The target is a DUF4404 domain-containing protein from Thalassospira, and the binder is a small designed protein of 81 residues.

Target sequence: MSDLTNMIAAAIEAFNTIDAKYQMADINTQAKLSDTRNQAATALVKLRDKQLEQDTSINEADIAEMDQLTAQIKNGAALQKDFADFLGILAKYVAV

Starting binder: QLSREEAVRRAREIAQDPQLMSILGRTAISNIRALIRAKRLLERSDDGDGEEARRLYRQLRKSARSFLAFVRRLLSRVASA

A model of the two together, with the target as the first chain:
């Protein structure tokens, strides 16, 4: 598996973990974070698009950082911070 | 930098990716469900509480519209002649 394939798989798992928390949030929280959540989904599509360019280099440390984010999300980190951290990692590879 | 033919090819590959299409679909459905919730709150509100429900509805509508525009742009490249 290429590093980019591994990065995409890690990012999908992180997004799904954050999104499960988002779905259980109250309507006020969902309204405040809806654009940020949509940006996260869009960034994931952009990362897949980058894979198709075949000139993207992935730092293995960023894959590990995404896996660590998934663990932190499961330990009850704040939802707004979860999306910000997710987007911060992906911003190294795609426009956010 | 990106030729039209390459852009169409990449859009088609994304549209055939079941994991990404599931995420896009779930996100779209979630935006619609939140809008329905906000609309129901607005319909049940007294005049005093109606301003908050209107703000929630407008925020959610704006977010959903922007996201759906992104999805439409992606899919329109697949449909180009």
């Amino acid at each position: 598996m290429s590093d980019l394939t591994n990065m995409i798989a890690a990012a999908i798992e992180a997004f799904n973990t954050i999104d499960a928390k988002y779905q259980m949030a109250d309507i006020n929280t969902q309204a405040k974070l809806s654009d940020t959540r949509n940006q996260a989904a869009t960034a994931l599509v952009k990362l897949r698009d980058k894979q198709l360019e075949q000139d993207t280099s992935i730092n293995e440390a960023d894959i590990a950082e995404m896996d660590q984010l998934t663990a932190q999300i499961k330990n009850g980190a704040a939802l707004q911070k979860d999306f910000a951290d997710f987007l911060g990692i992906l911003a190294k590879y795609v426009a956010v | 930098q990106l030729s039209r033919e390459e852009a169409v090819r990449r859009a088609r590959e994304i549209a055939q990716d079941p994991q990404l299409m599931s995420i896009l679909g779930r996100t779209a459905i979630s935006n619609i469900r939140a809008l329905i919730r906000a609309k129901r709150l607005l319909e049940r509100s007294d005049d005093g509480d109606g301003e908050e429900a209107r703000r929630l509805y407008r925020q959610l509508r704006k977010s959903a519209r922007s996201f759906l525009a992104f999805v439409r742009r992606l899919l329109s490249r697949v449909a180009s002649a």

Everything here, from the shapes of the complexes to the shifts in binding, was calculated by computer, and none of it was measured in a lab.

The first round tried L24K/F70Y, and the pair was predicted to bind far worse than the starting design, which stayed on as the parent. Both residues face the target's V45, L24 from the binder's second helix and F70 from its third. In the parent, L24 rested against V45, while F70 covered both V45 and T42. K24 hardly met V45 at all, and Y70 kept T42 but lost V45. Nearby, the binder's I14 shifted from V45 to L52. A likely reason is that a charged lysine and a more polar tyrosine suit a greasy valine less well than the side chains they replaced, though the round can't say which change cost more.

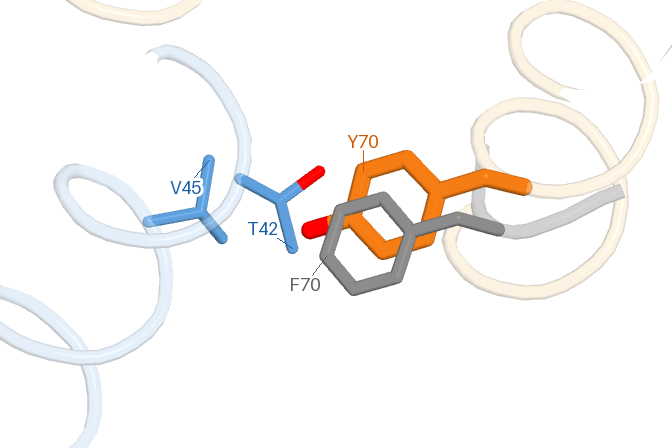
Close-up of F70Y beside target residues T42 and V45, with the old side chain in gray, the new one in orange and the target in blue. Only one of the repeated predictions is pictured each time, with dashes for its possible hydrogen bonds; the discussion ignores those that don't recur across predictions.

Next came L20W/S30L, both on helix 2. The modelled interaction got much weaker, so the parent was kept. L20 had sat against the target's L44 and R48, and W20 reached further, touching I8, I12, L44, V45 and R48. S30 had hydrogen-bonded to the target's Q23 and R37. L30 could only lie against those two and Y22. Elsewhere, the binder's R10 and T27 each picked up a hydrogen bond. More contact did not mean a better prediction here. The loss of the serine's hydrogen bonds may be part of the answer, but the contacts don't fully explain so large a drop.

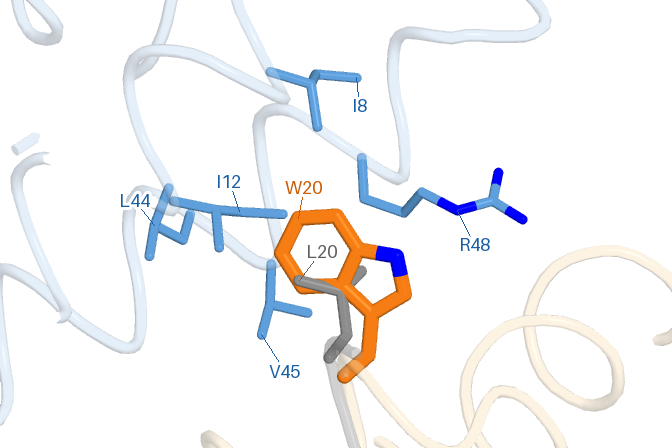
Close-up of L20W with target residues I8, I12, L44, V45 and R48.

N31Q/A34V followed, again on helix 2, and the double change was predicted to weaken binding by a wide margin. The parent stood. N31 had hydrogen-bonded to the target's N38, and A34 had sat at the edge of the interface, only just near I27 and Q30. The model could not settle on a trustworthy placement for the new version, so its contacts can't be read. Both new side chains are bulkier than the old ones, and one or both may have fitted poorly, but nothing here separates them.

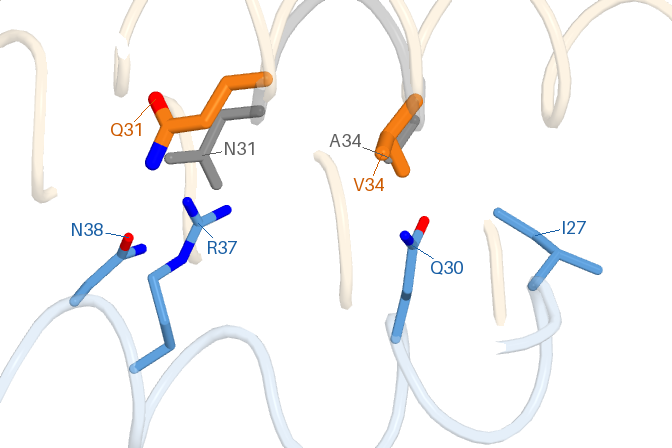
Close-up of N31Q and A34V, laid onto the earlier design's pose, with target residues I27, Q30, R37 and N38.

In the fourth round the changes were S30L/S63I, which made for a far poorer predicted binder than the parent, so neither was carried forward. S30 hydrogen-bonded to the target's Q23 and R37. S63, on helix 3, did the same with S34, and its backbone made a further hydrogen bond to N38. Once more the model gave no reliable docking for the variant. Leucine and isoleucine side chains can't hydrogen-bond, so the likely cost is a set of polar target residues left without partners.

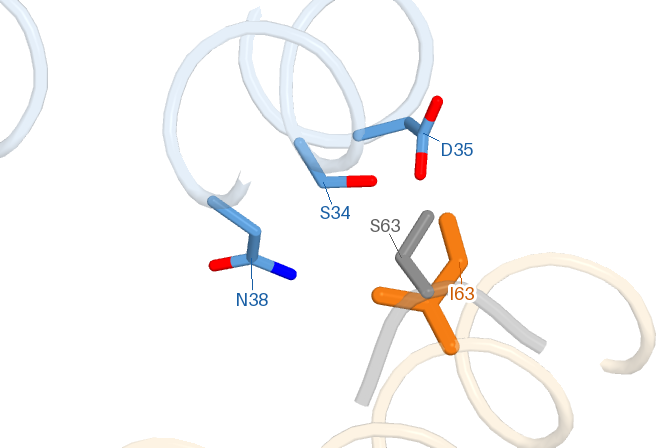
Close-up of S63I, laid onto the earlier design's pose, with target residues S34, D35 and N38.

A7R/A34L was the next pair, and it was predicted to bind better than the starting design. It became the new parent. Position 7, on helix 1, had no steady contact with the target before or after. Position 34 is where the contacts changed: the alanine had only grazed the target's I27 and Q30, while L34 lay firmly against both. Filling that spot with a larger greasy side chain probably helped, although A7R came along with it and its share is unknown.

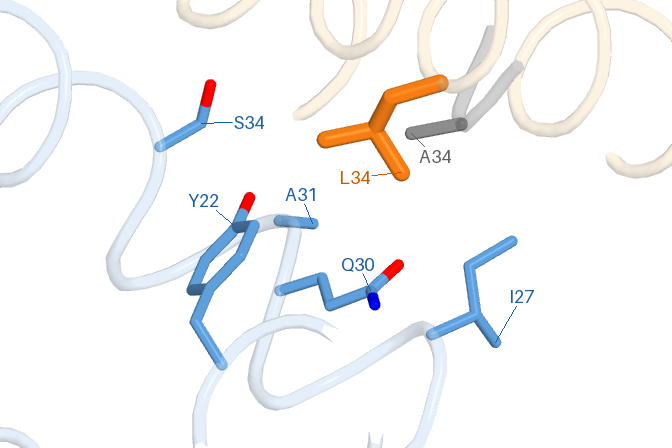
Close-up of A34L with target residues Y22, I27, Q30, A31 and S34.

With L34 in place, the following round tested L56A/S63N on helix 3. By the model, this version was about as likely to bind as the parent, which was retained. L56 had rested on the target's A31, and A56 touched nothing, but the binder's L34 now reached A31 instead. In this parent S63 hydrogen-bonded to the target's D35 and N38. N63 stayed against D35 without those hydrogen bonds, and the binder's N31 lost one to S34. L34 may have made up for the missing leucine, which would help explain why so many altered contacts left the prediction level.

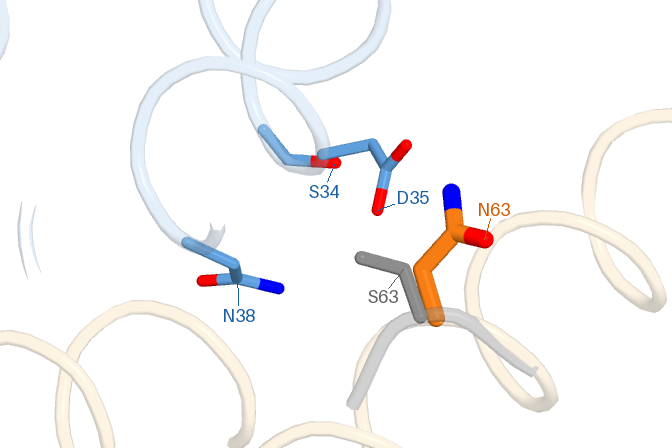
Close-up of S63N with target residues S34, D35 and N38.

E6A/L24H came next, and the modelled interaction became much weaker, leaving the parent in place. E6, on helix 1, had no steady contact with the target, and neither did A6. H24 still lay against the target's V45, as L24 had, while the binder's S63 lost its hydrogen bond to N38. Histidine is more polar than leucine and so probably a weaker match for valine, in keeping with the earlier lysine at this position. Still, the contacts alone hardly account for a fall this large.

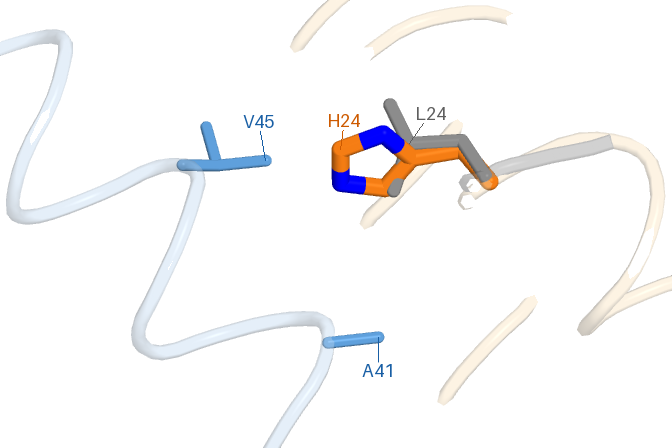
Close-up of L24H with target residues A41 and V45.

The next round put R26K/T27F into helix 2, and the result was predicted to bind far worse. The parent held its place. R26 had formed a salt bridge with the target's D19 and a hydrogen bond to N16, while T27 sat against R37. The model had no dependable placement for the variant. Lysine keeps the positive charge, so loss of charge can't be the reason. Phenylalanine is much bigger than threonine and may not have fitted, but the two changes were never tested apart.

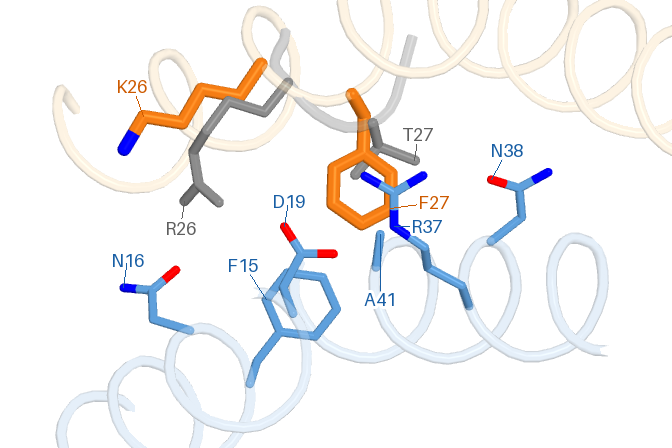
Close-up of T27F and R26K with target residues F15, N16, D19, R37, N38 and A41.

S22G/F70P was then tried, and it was much less likely to bind, by the model, than the parent, which carried on unchanged. S22 had no steady contact with the target, and nor did G22. F70 had covered the target's T42 and V45, and P70 reached neither. The binder's N31 also lost its hydrogen bond to S34, and S63 moved off D35. Proline is smaller than phenylalanine, has no aromatic ring and tends to disrupt helices, which probably explains at least part of the drop.

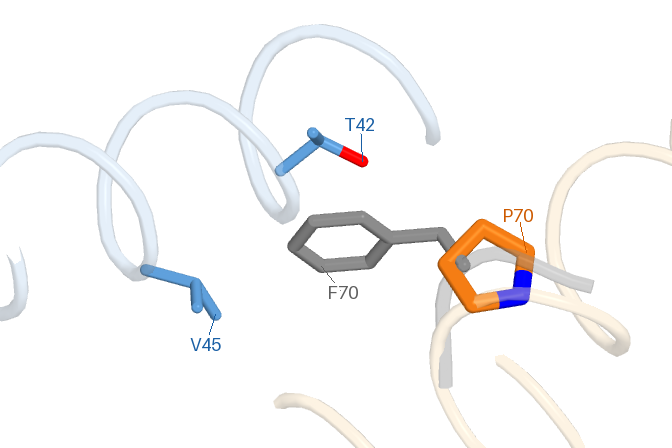
Close-up of F70P with target residues T42 and V45.

In L20R/S63G, one change fell on helix 2 and the other on helix 3. The pair was a poorer predicted binder, and the parent stayed. L20 had sat against the target's I12, L44 and R48. R20 gave up I12 and L44, gained V45, formed a salt bridge with D49 and hydrogen-bonded to the backbone of R48. G63, with no side chain to offer, lost the serine's hydrogen bonds to D35 and N38. The new arginine also brought its positive charge close to that of the target's R48, a likely source of repulsion that may have offset the gains.

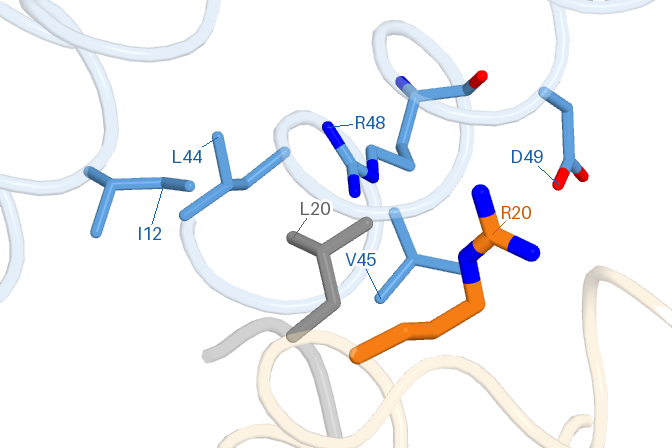
Close-up of L20R with target residues I12, L44, V45, R48 and D49.

The round after that placed two acids, I23E/F67E, and was predicted to weaken binding severely, so the parent was kept. I23, on helix 2, had rested on the target's I12 and F15. F67, on helix 3, had covered N38 and A41. No trustworthy arrangement emerged for the variant. The simplest inference is that negative charges are badly suited to spots lined largely by greasy residues.

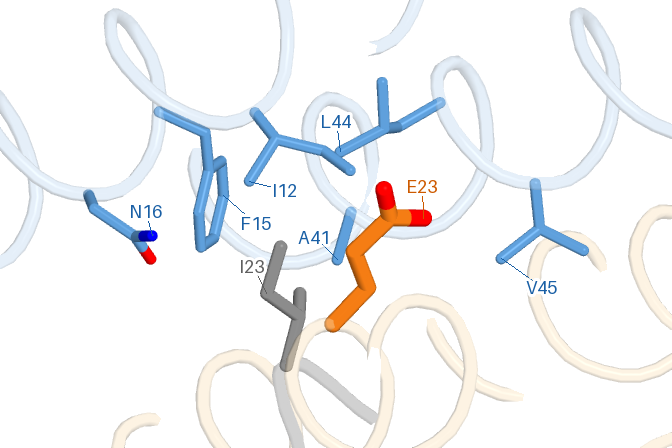
Close-up of I23E, laid onto the earlier design's pose, with target residues I12, F15, N16, A41, L44 and V45.

R10Q/R26E replaced two arginines, and the modelled interaction weakened greatly. Neither change went forward. R10, on helix 1, had made salt bridges with the target's D49 and E53 and lain along L52, while R26 had paired with D19 and hydrogen-bonded to N16. The variant's placement was again too uncertain to read. Glutamine has no charge to offer D49 and E53, and a glutamate at position 26 would be expected to repel D19.

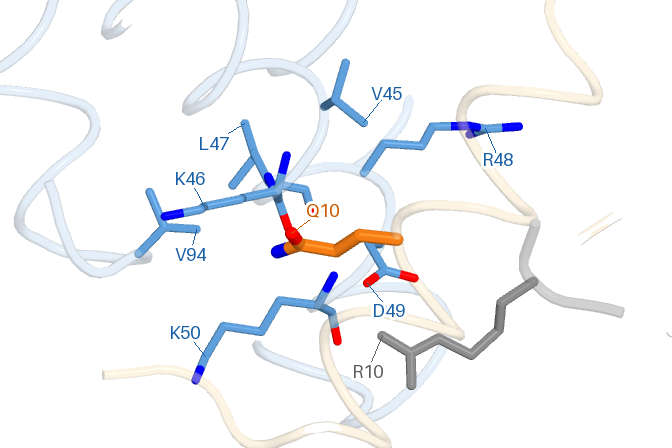
Close-up of R10Q, laid onto the earlier design's pose, with target residues V45, K46, L47, R48, D49, K50 and V94.

The following pair, I23L/R77Y, was predicted to bind about as well as the parent, which remained in place. L23 gave up the target's I12, held on to F15 and added A41 and L44. In exchange, the binder's L20 lost its contact with I12, and R26 lost its salt bridge with D19. Position 77, on helix 3, had no steady contact either way. One greasy side chain had replaced another of the same size, which fits a level result.

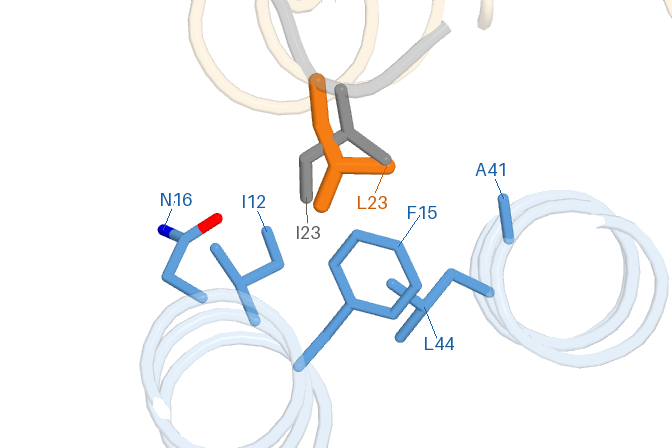
Close-up of I23L with target residues I12, F15, N16, A41 and L44.

Position 23 changed again in I23M/R33I, this time to a worse predicted binder, and the parent was left as it was. M23 met F15, A41 and L44 on the target, the same three residues that L23 had, and the binder's L20 again lost I12. R33 had only brushed the target's Q23, and I33 had no steady contact. Since leucine made the same contacts without a penalty, contacts at position 23 don't explain the drop. Methionine's floppier side chain or the loss of R33 could each be involved.

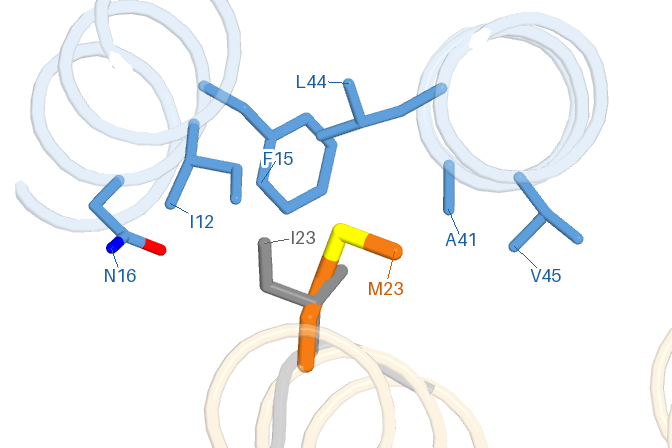
Close-up of I23M with target residues I12, F15, N16, A41, L44 and V45.

E52R/R72F altered two helix 3 residues, and its predicted binding was level with the parent's, so the parent did not change. None of the side chains, old or new, had a steady contact with the target. That is probably why even a reversal of charge at position 52 made so little difference.

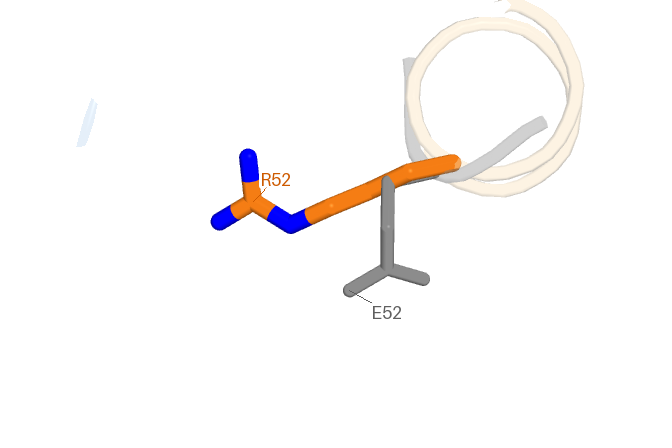
Close-up of E52R, with no target residue near enough to be drawn.

Then came Q1S/L2P, at the loose front end of the binder. This version was more likely to bind, by the model, and it became the new parent. Neither position had a steady contact with the target before or after. The one recorded gain was in helix 1, where the side chain of R9 now hydrogen-bonded to the backbone of the target's L52. That may have contributed, but how changes at the tip would bring it about isn't clear from the contacts.

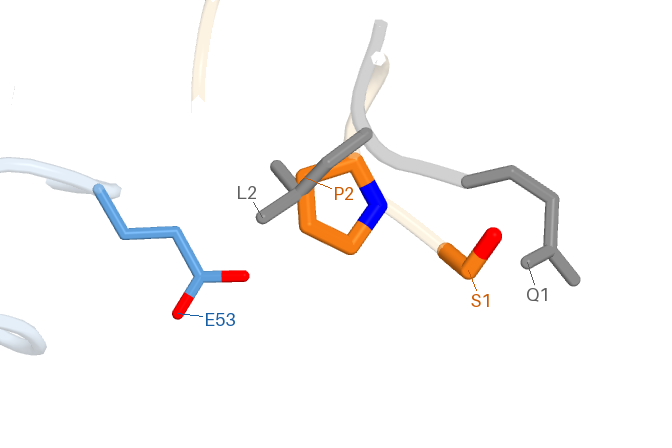
Close-up of L2P and Q1S with target residue E53.

Q19E/F70P was tried on this newest parent and was predicted to bind worse, so it was not kept. E19 stayed against the target's I12, just as Q19 had. P70 lost V45 and was left with only a marginal contact to T42. The binder's R10 no longer lay against D49, while T27 and the backbone of S63 both gained contact with N38. Losing the broad phenylalanine is the likeliest cause, in line with the earlier proline at this position, though Q19E can't be ruled out.

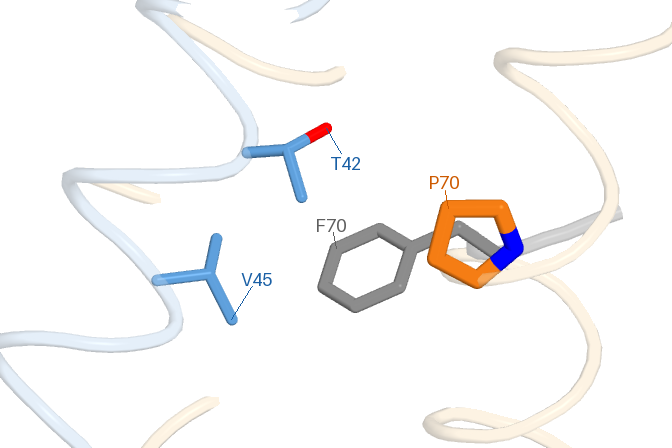
Close-up of F70P with target residues T42 and V45.

The best design overall therefore carries four changes from the start, Q1S/L2P/A7R/A34L, and is predicted to bind far better than the design it came from. The model is also confident in how it docks.

Final binder: SPSREERVRRAREIAQDPQLMSILGRTAISNIRLLIRAKRLLERSDDGDGEEARRLYRQLRKSARSFLAFVRRLLSRVASA

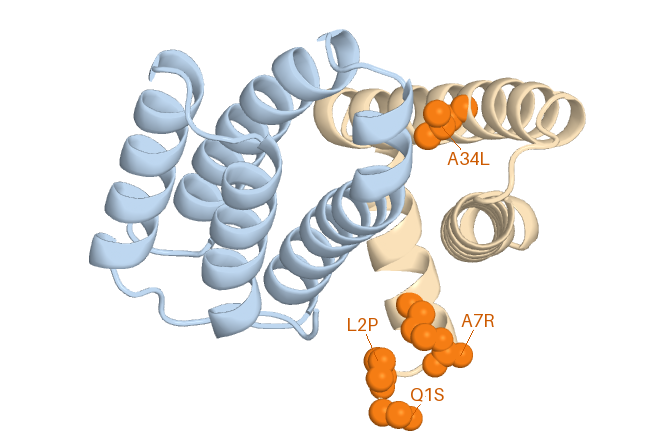
The whole final complex, with the target in pale blue, the binder in pale orange and the side chains that differ from the start shown as orange spheres.

What the predictions favor for this target is a greasy core with charged and polar partners around it. Helix 2 of the binder carries much of that core. Position 24 faces V45 and seems to want leucine, since versions with lysine or histidine there both fell far behind. Position 20 sits by I12, L44 and R48, and neither a bulky tryptophan nor a charged arginine came out ahead in its pair. Position 23 tolerated leucine, while the pairs with methionine and glutamate did worse. Leucine at 34, against I27 and Q30, belongs to a pair that helped. On helix 3, phenylalanine at 70 covers T42 and V45, and every version without it lost ground. F67 does a similar job over N38 and A41.

Around this core, arginines at 10 and 26 answer the target's acids, D49 and E53 for the first and D19 for the second. Even lysine at 26 was part of a failed pair, so charge alone may not be enough. Small polar residues at 30, 31 and 63 hydrogen-bond with the target's polar stretch from S34 to N38. Both versions with leucine at 30 fell far behind, while 63 accepted asparagine in a pair that broke even.

The things to avoid are acids in the greasy patch or facing D19, extra positive charge beside R48, greasy side chains in place of the hydrogen-bonding serines, and proline at 70. Because the changes were always made in pairs, most of these lessons are strong hints rather than isolated effects.